Interviewer: The target is a bacterial redox-regulated Hsp33-like chaperonin, or one domain of it: MGEGNVQILNSTSAQFECNCSHEKFLNAIKGLGEAEIHSMIKEDHGAEAVCHFCGNKYQYSESELEDLLETMK

The starting binder is an antibody Fv: VH: EVQLVESGGGLVQPGGSLRLSCAASGFLVRLRVVSWVRQAPGKGLEWVSVIDSGGSTYYADSVKGRFTISRHNSKNTLYLQMNSLRAEDTAVYYCARNGLSNIVWGQGTTVTVSS VL: DIVMTQSPSFLSASVGDRVTITCRASQGISYNLAWYQQKPGKAPKLLIYAVDFLASGVPSRFSGSGSGTEFTLTISSLQPEDFATYYCQQQDKYGRLTFGQGTKLEIK

The two are predicted to dock like this:
Amino acid sequence: MGEGNVQILNSTSAQFECNCSHEKFLNAIKGLGEAEIHSMIKEDHGAEAVCHFCGNKYQYSESELEDLLETMK
Amino acid sequence: EVQLVESGGGLVQPGGSLRLSCAASGFLVRLRVVSWVRQAPGKGLEWVSVIDSGGSTYYADSVKGRFTISRHNSKNTLYLQMNSLRAEDTAVYYCARNGLSNIVWGQGTTVTVSS
Amino acid sequence: DIVMTQSPSFLSASVGDRVTITCRASQGISYNLAWYQQKPGKAPKLLIYAVDFLASGVPSRFSGSGSGTEFTLTISSLQPEDFATYYCQQQDKYGRLTFGQGTKLEIK
């Protein structure tokens, strides 16, 4: 039962301890504001970060970023 | 290949004006949040101005009323119009495309304000 | 307005040392906190974004941590090429950037 270090996105590698977190990446995206998030949707077609320690990917699709924008209005 | 190339720096007298340009390639300036950041000799990085994709602009207090950020979308170029220049505006001026992992910096252009 | 304060402003250390640089925000910020390395005559280079995510191509000896108002950059084993000035940076929802005053790291 992997609490505390559980991966948020599926990966072929497991990590016992990881300083990266889904919450930090999500909060960083929110902190950019609506204009930048619109650019991420239109130009980047989503957002991705890869944790150096565990190889976990933290991803948001265009539709997930659109949903995020709706929660911020 | 994403690149930013600044130009238009030079020597100018106090009270003078200068317009900096930042030519972008590999992305559209109109669709991104883009900034000017400066660095005085021997000093740290100081944010100057930003224009967002919606066209909203913001300025550091030290330059408000004197500097104007703008863009020319068909030329894919960011501008900084600098008026009423002062000695403390002497710096290397960088343009940057804001972002998280995908921030991009230009190489900088030098502005010297001196009599 | 948010003020980012780095400490120390100047640091001298030996190759192999563990080095920690701290950045304090004057109020709580989003986790849109980055660390940059800058060498003389060069544009800043991104090391860490979103508090603790390592930028592409950056050596694993660099790491970030923190929350709220206190953030750190750690170099686990200092190398000769790490001689540089380091900046923390925050971006707000309007796209405004706020930098710390910088930490100059010299290698003995």

Where do they meet?

Designer: Mainly along a helical stretch of the target, where F25, A28 and L32 offer a nonpolar patch, with K24 to one side and acidic E36, E43 and D44 to the other. HC and LC denote the binder's heavy and light chains, each numbered sequentially. No candidate has been made or tested; structures and outcomes alike are predictions.

Interviewer: Is binding diminished by L to Y at HC position 31 with N to V at LC position 32?

Designer: No, it is predicted to improve, making this the running best. HC Y31 keeps the backbone hydrogen bond to target S39 and the contact with E43, and adds K42. LC V32 extends from target A28 to G31 and L32. Broader packing may outweigh hydrogen bonds lost elsewhere, though neither swap can be credited alone.

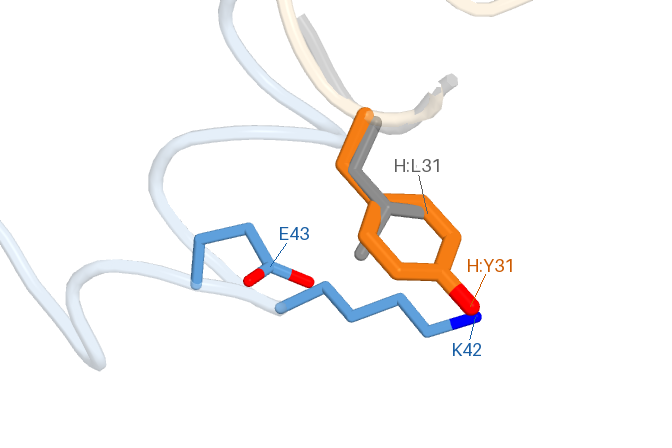
HC L to Y at position 31, with the old side chain gray, the new one orange, and target K42 and E43 blue. In every panel, a dashed line is a polar contact in that particular model; the text goes by what most predictions agree on, which may be fewer bonds.

Interviewer: Is F to Q at LC position 53 harmful or helpful?

Designer: Very harmful, by prediction. The phenylalanine lies against target C20, F25, A49 and Y58, and with glutamine no reliable complex emerges. A polar amide probably cannot replace that ring.

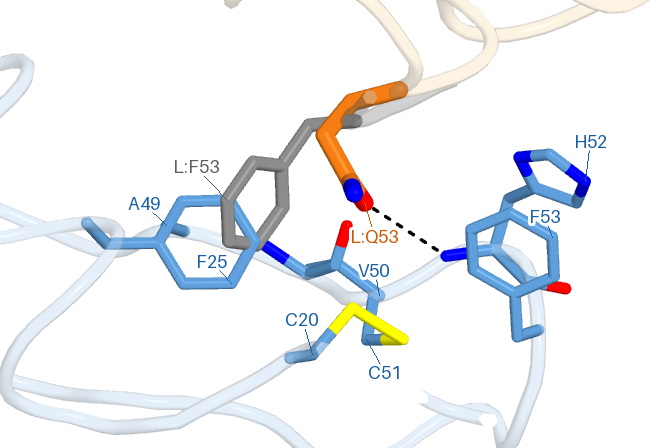
LC F to Q at position 53, near target C20, F25 and A49.

Interviewer: What do LC swaps Y to S at position 49, F to Y at 53 and L to Y at 54 do to affinity?

Designer: They lower predicted affinity. The originals cover target A49, the patch around F25, and H52, respectively. The candidate's placement is uncertain, so I cannot apportion blame.

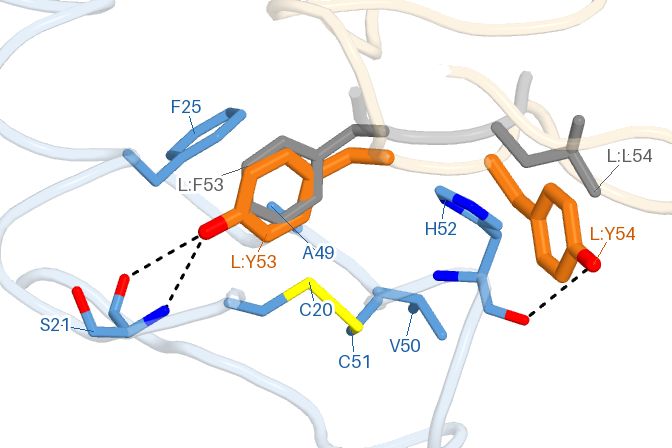
LC F to Y at position 53 and L to Y at 54, near target F25, A49 and H52.

Interviewer: Tighter or looser binding after L to V at HC position 100?

Designer: Much looser, as modelled, with no dependable docking. This CDR-H3 leucine nestles among target F25, A28, I29 and L32. Valine is also hydrophobic, but probably too short to fill the space.

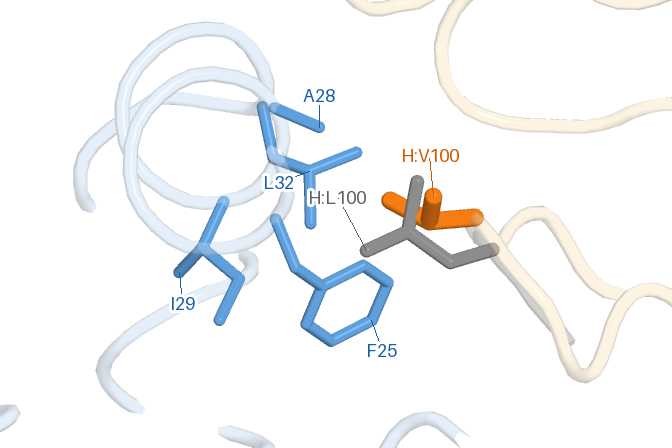
HC L to V at position 100, among target F25, A28, I29 and L32.

Interviewer: Is Y to H at LC position 31 favourable?

Designer: It is predicted to be neutral, so the tyrosine stays. Of target K24, N27 and A28, histidine retains only A28. New contacts from LC Y49 and A50 to target F25 may offset the losses.

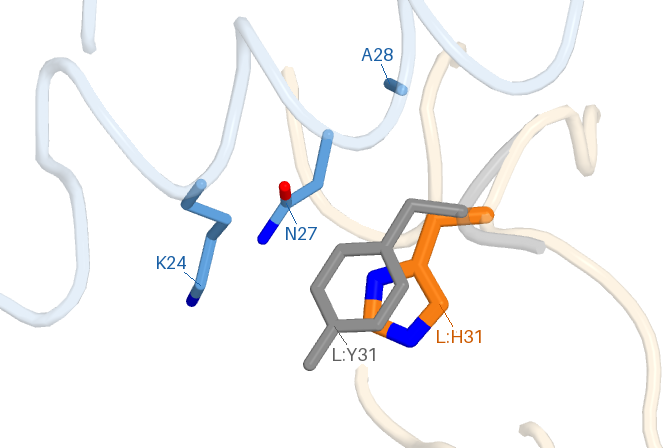
LC Y to H at position 31, beside target K24, N27 and A28.

Interviewer: With D to N at HC position 52 and Y to S at LC position 49, should we expect improvement?

Designer: No, expect a decline. HC N52 still meets target A35, but LC S49 loses target A49. The missing framework ring is the likelier cause, although the swaps come together.

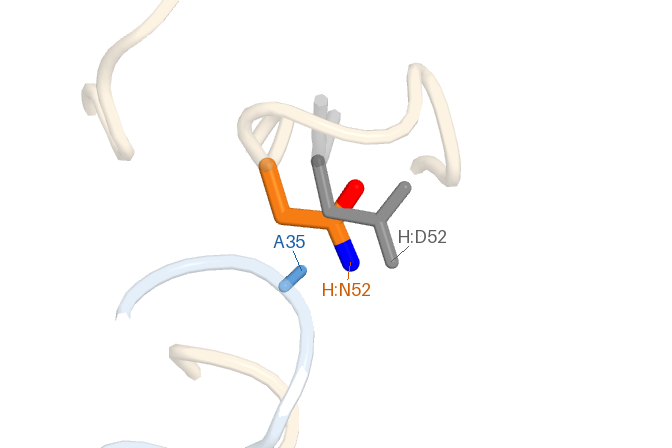
HC D to N at position 52, beside target A35.

Interviewer: Is binding diminished by G to A at HC position 99, with LC swaps Y to I at 31 and D to S at 52?

Designer: Yes, sharply in the prediction, which finds no credible arrangement. The glycine skims target L32 and E36, the tyrosine covers K24, N27 and A28, and the aspartate pairs with K24. Any of those changes could contribute.

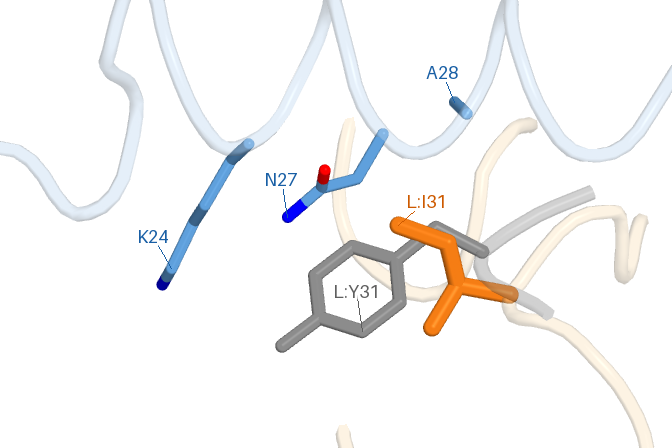
LC Y to I at position 31, near target K24, N27 and A28.

Interviewer: Is V to I at HC position 33 harmful or helpful?

Designer: Neither, by prediction, so valine remains. Both rest against target E36, and the extra carbon finds no new partner. LC Q91 loses its hydrogen bond to that glutamate, with little apparent cost.

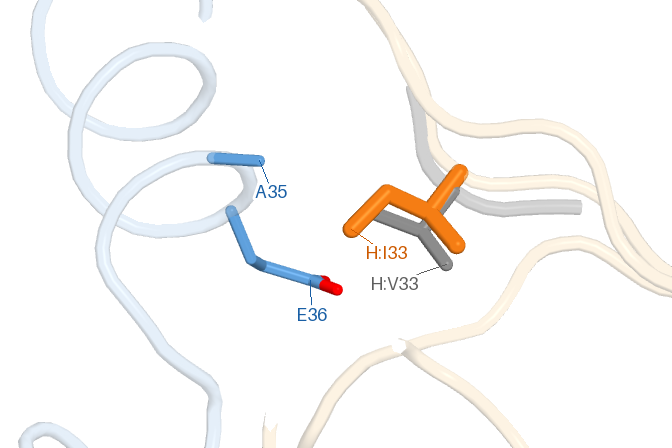
HC V to I at position 33, beside target A35 and E36.

Interviewer: What does D to L at LC position 52 do to affinity?

Designer: It raises predicted affinity, giving a new running best. The salt bridge to target K24 goes, but leucine lies against N19, C20 and K24. Exposed salt bridges compete with water, so covering more surface may be worth more here.

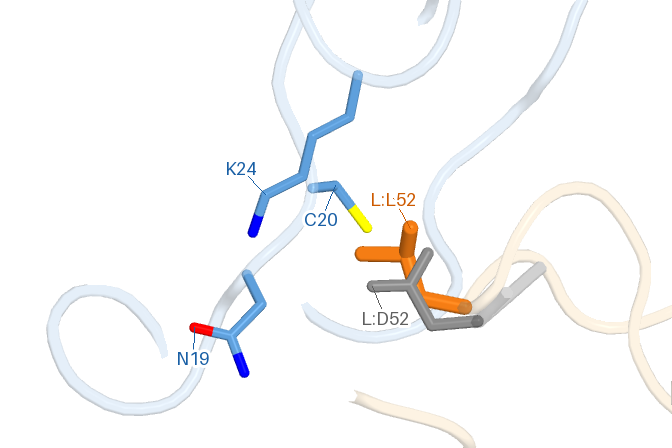
LC D to L at position 52, against target N19, C20 and K24.

Interviewer: Tighter or looser after HC swaps V to T at position 33 and G to Y at 99, plus D to E at LC position 92?

Designer: Far looser is the prediction, without a trustworthy complex. The valine touches target E36, the glycine grazes L32 and E36, and the aspartate brushes G31 and L32. Tyrosine may crowd the glycine's spot, but that swap is not isolated.

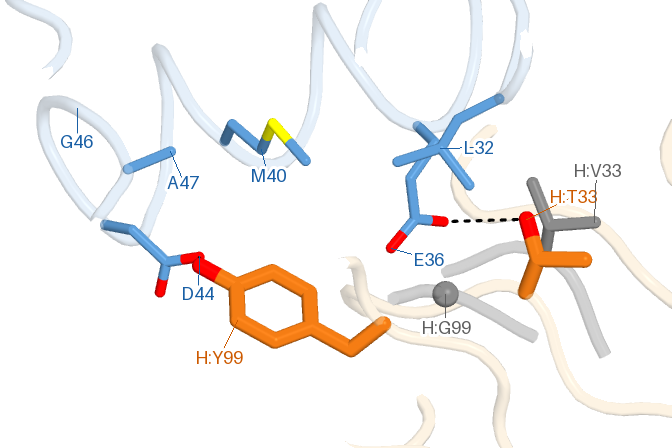
HC G to Y at position 99 and V to T at 33, near target L32, E36 and M40.

Interviewer: Is L to I at LC position 54 favourable?

Designer: No, it is computed to be unfavourable. Both touch target H52, while the hydrogen bond from LC Q91 to target E36 disappears. That bond also vanishes in the neutral HC I33 candidate, so the contacts leave this decline unexplained.

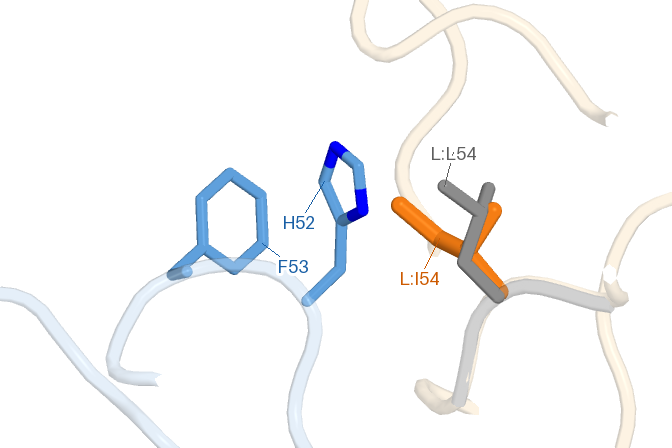
LC L to I at position 54, beside target H52 and F53.

Interviewer: Should we expect improvement from R to N at HC position 32, with LC swaps F to W at 53 and L to Y at 54?

Designer: No, expect a steep decline, with no settled binding mode. The arginine's salt bridge to target D44 is removed, while larger side chains replace those against target F25 and H52. Lost charge and crowding are both plausible causes.

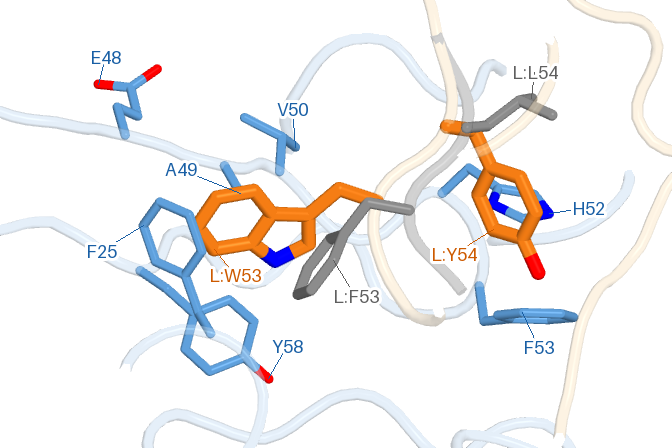
LC F to W at position 53 and L to Y at 54, overlaid on the earlier pose near target F25, A49 and H52.

Interviewer: Is binding diminished by R to L at HC position 32 alone?

Designer: Yes, greatly, according to a prediction that cannot place the binder reliably. Arginine lies along target E43 and pairs with D44. Leucine cannot supply that charge, which seems to matter in these surroundings.

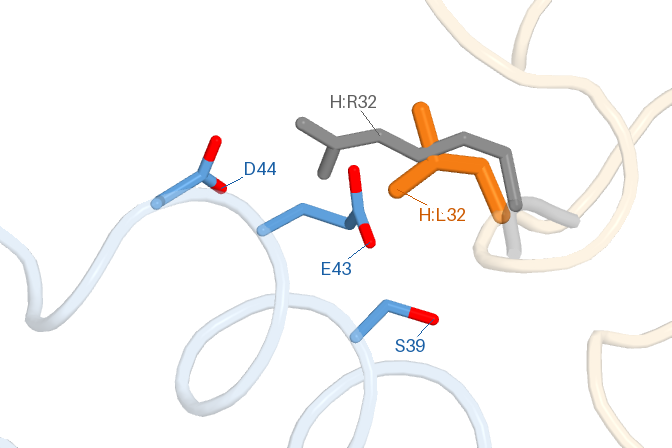
HC R to L at position 32, overlaid on the earlier pose near target S39, E43 and D44.

Interviewer: Is L to F at HC position 100, with LC swaps A to G at 50 and G to F at 95, harmful or helpful?

Designer: Severely harmful in the model, with no convincing fit. The leucine sits on target A28 and L32, the alanine only grazes A28, and the glycine has no consistent partner. A rigid ring may not fit the leucine's niche, though the other swaps could contribute.

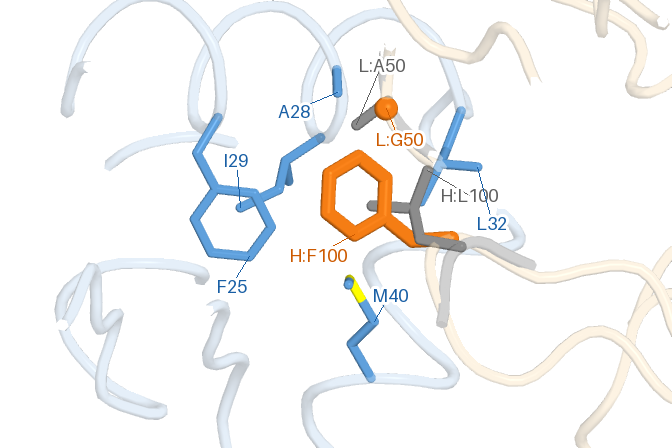
HC L to F at position 100 and LC A to G at 50, overlaid on the earlier pose near target F25, A28 and L32.

Interviewer: What does Y to D at LC position 31 do to affinity?

Designer: Predicted affinity rises, and this becomes the running best. Aspartate keeps the contacts with target K24, N27 and A28 and adds a salt bridge to K24, which also gains contacts from LC V51 and the G66 backbone. Restoring an acidic partner for that lysine probably helps.

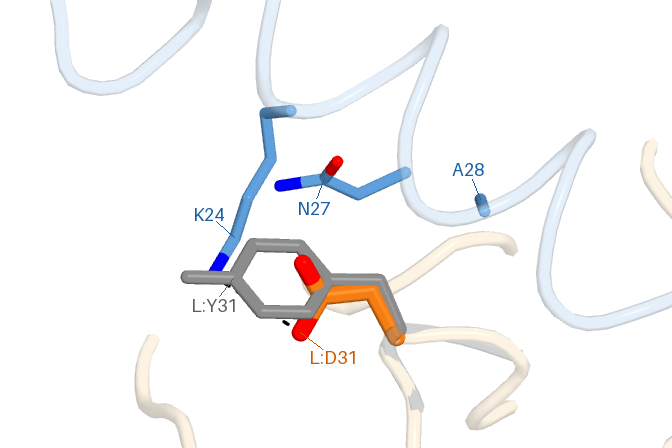
LC Y to D at position 31, beside target K24, N27 and A28.

Interviewer: Tighter or looser after HC swaps F to H at position 27, R to L at 32 and N to G at 98?

Designer: Tighter, as predicted, so all three join the running best. Unlike the phenylalanine, HC H27 engages target E43, with a hydrogen bond, and the HC L28 backbone adds another. HC L32 touches target E43 without the salt bridge to D44, and position 98 still only skims E36. Since that leucine alone fares badly in an earlier background, the new bonds may compensate, perhaps helped by glycine's flexibility.

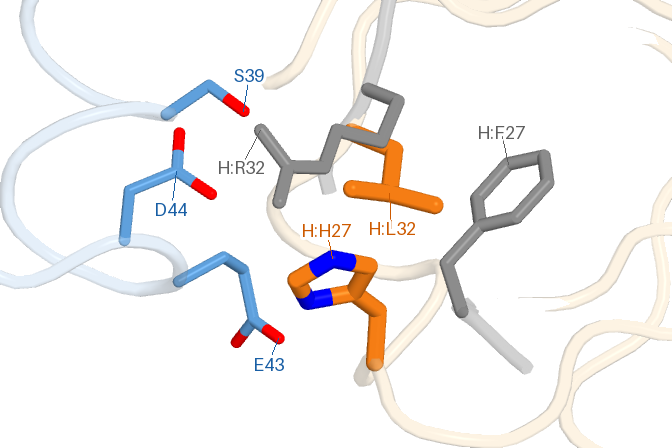
HC R to L at position 32 and F to H at 27, near target S39, E43 and D44.

Interviewer: Is S to A at HC position 101 favourable?

Designer: It is neutral in the prediction, and serine stays. Either residue makes only glancing contact with target E48, suggesting the hydroxyl contributes little.

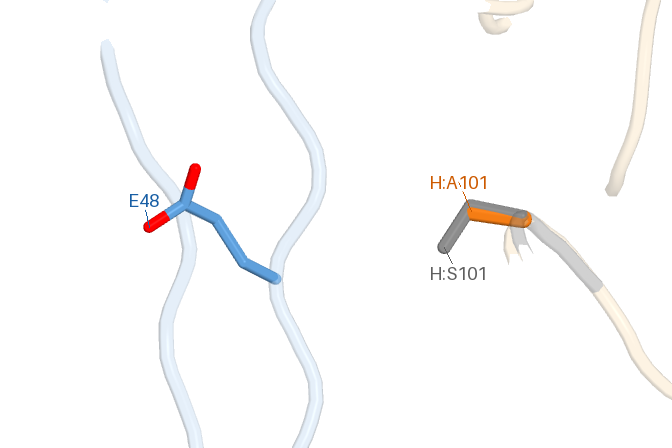
HC S to A at position 101, near target E48.

Interviewer: With L to D at HC position 100, should we expect improvement?

Designer: No, expect a large decline, and no well-defined complex. Leucine here contacts target F25, A28, I29, L32 and M40. Burying a shorter, charged side chain among them is probably costly.

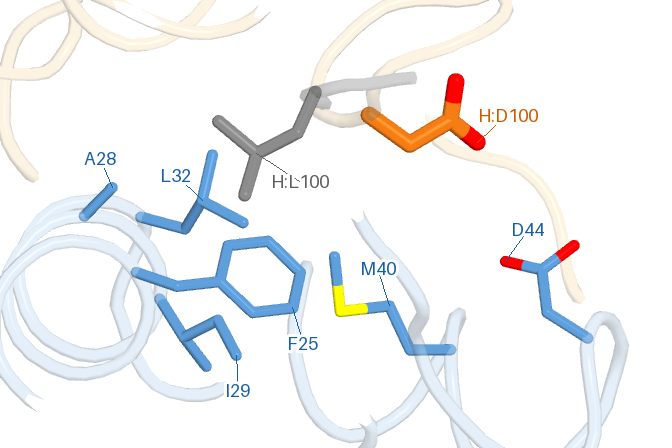
HC L to D at position 100, overlaid on the earlier pose among target F25, A28, I29, L32 and M40.

Interviewer: Which candidate is best overall?

Designer: The one carrying HC H27, Y31, L32 and G98 with LC D31, V32 and L52, predicted to bind far better than the start: VH: EVQLVESGGGLVQPGGSLRLSCAASGHLVRYLVVSWVRQAPGKGLEWVSVIDSGGSTYYADSVKGRFTISRHNSKNTLYLQMNSLRAEDTAVYYCARGGLSNIVWGQGTTVTVSS VL: DIVMTQSPSFLSASVGDRVTITCRASQGISDVLAWYQQKPGKAPKLLIYAVLFLASGVPSRFSGSGSGTEFTLTISSLQPEDFATYYCQQQDKYGRLTFGQGTKLEIK

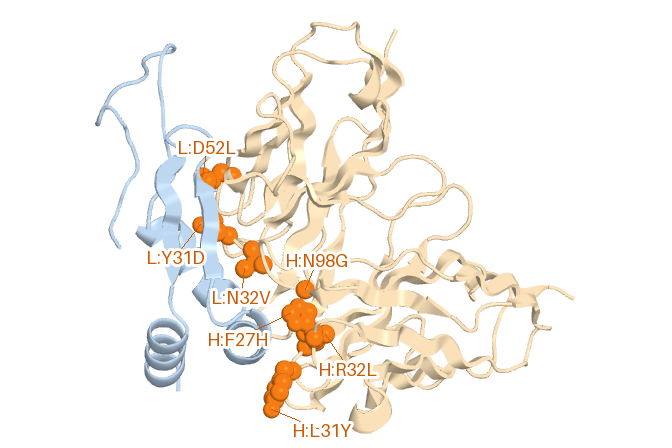
The final complex, with the target pale blue, the binder pale orange and side chains that differ from the start as orange spheres.

Interviewer: What does this target want from a binder?

Designer: The predictions favour two hydrophobic anchors, leucine at HC 100 and phenylalanine at LC 53, both against target F25. They are supported by LC Y49, L54 and, from a paired swap, V32. Target K24 suits an acid at LC 31 with leucine packing from LC 52. At the acidic end, the favoured design hydrogen-bonds to target E43 through HC H27 and the L28 backbone, lays HC Y31 along the helix, and pairs HC R97 with target D44.

The predictions argue against shortening either anchor or making it polar, against isoleucine at LC 54, and against removing HC R32 without compensating changes. Enlarging HC G99 or either anchor also looks risky, though that evidence comes only from combined swaps.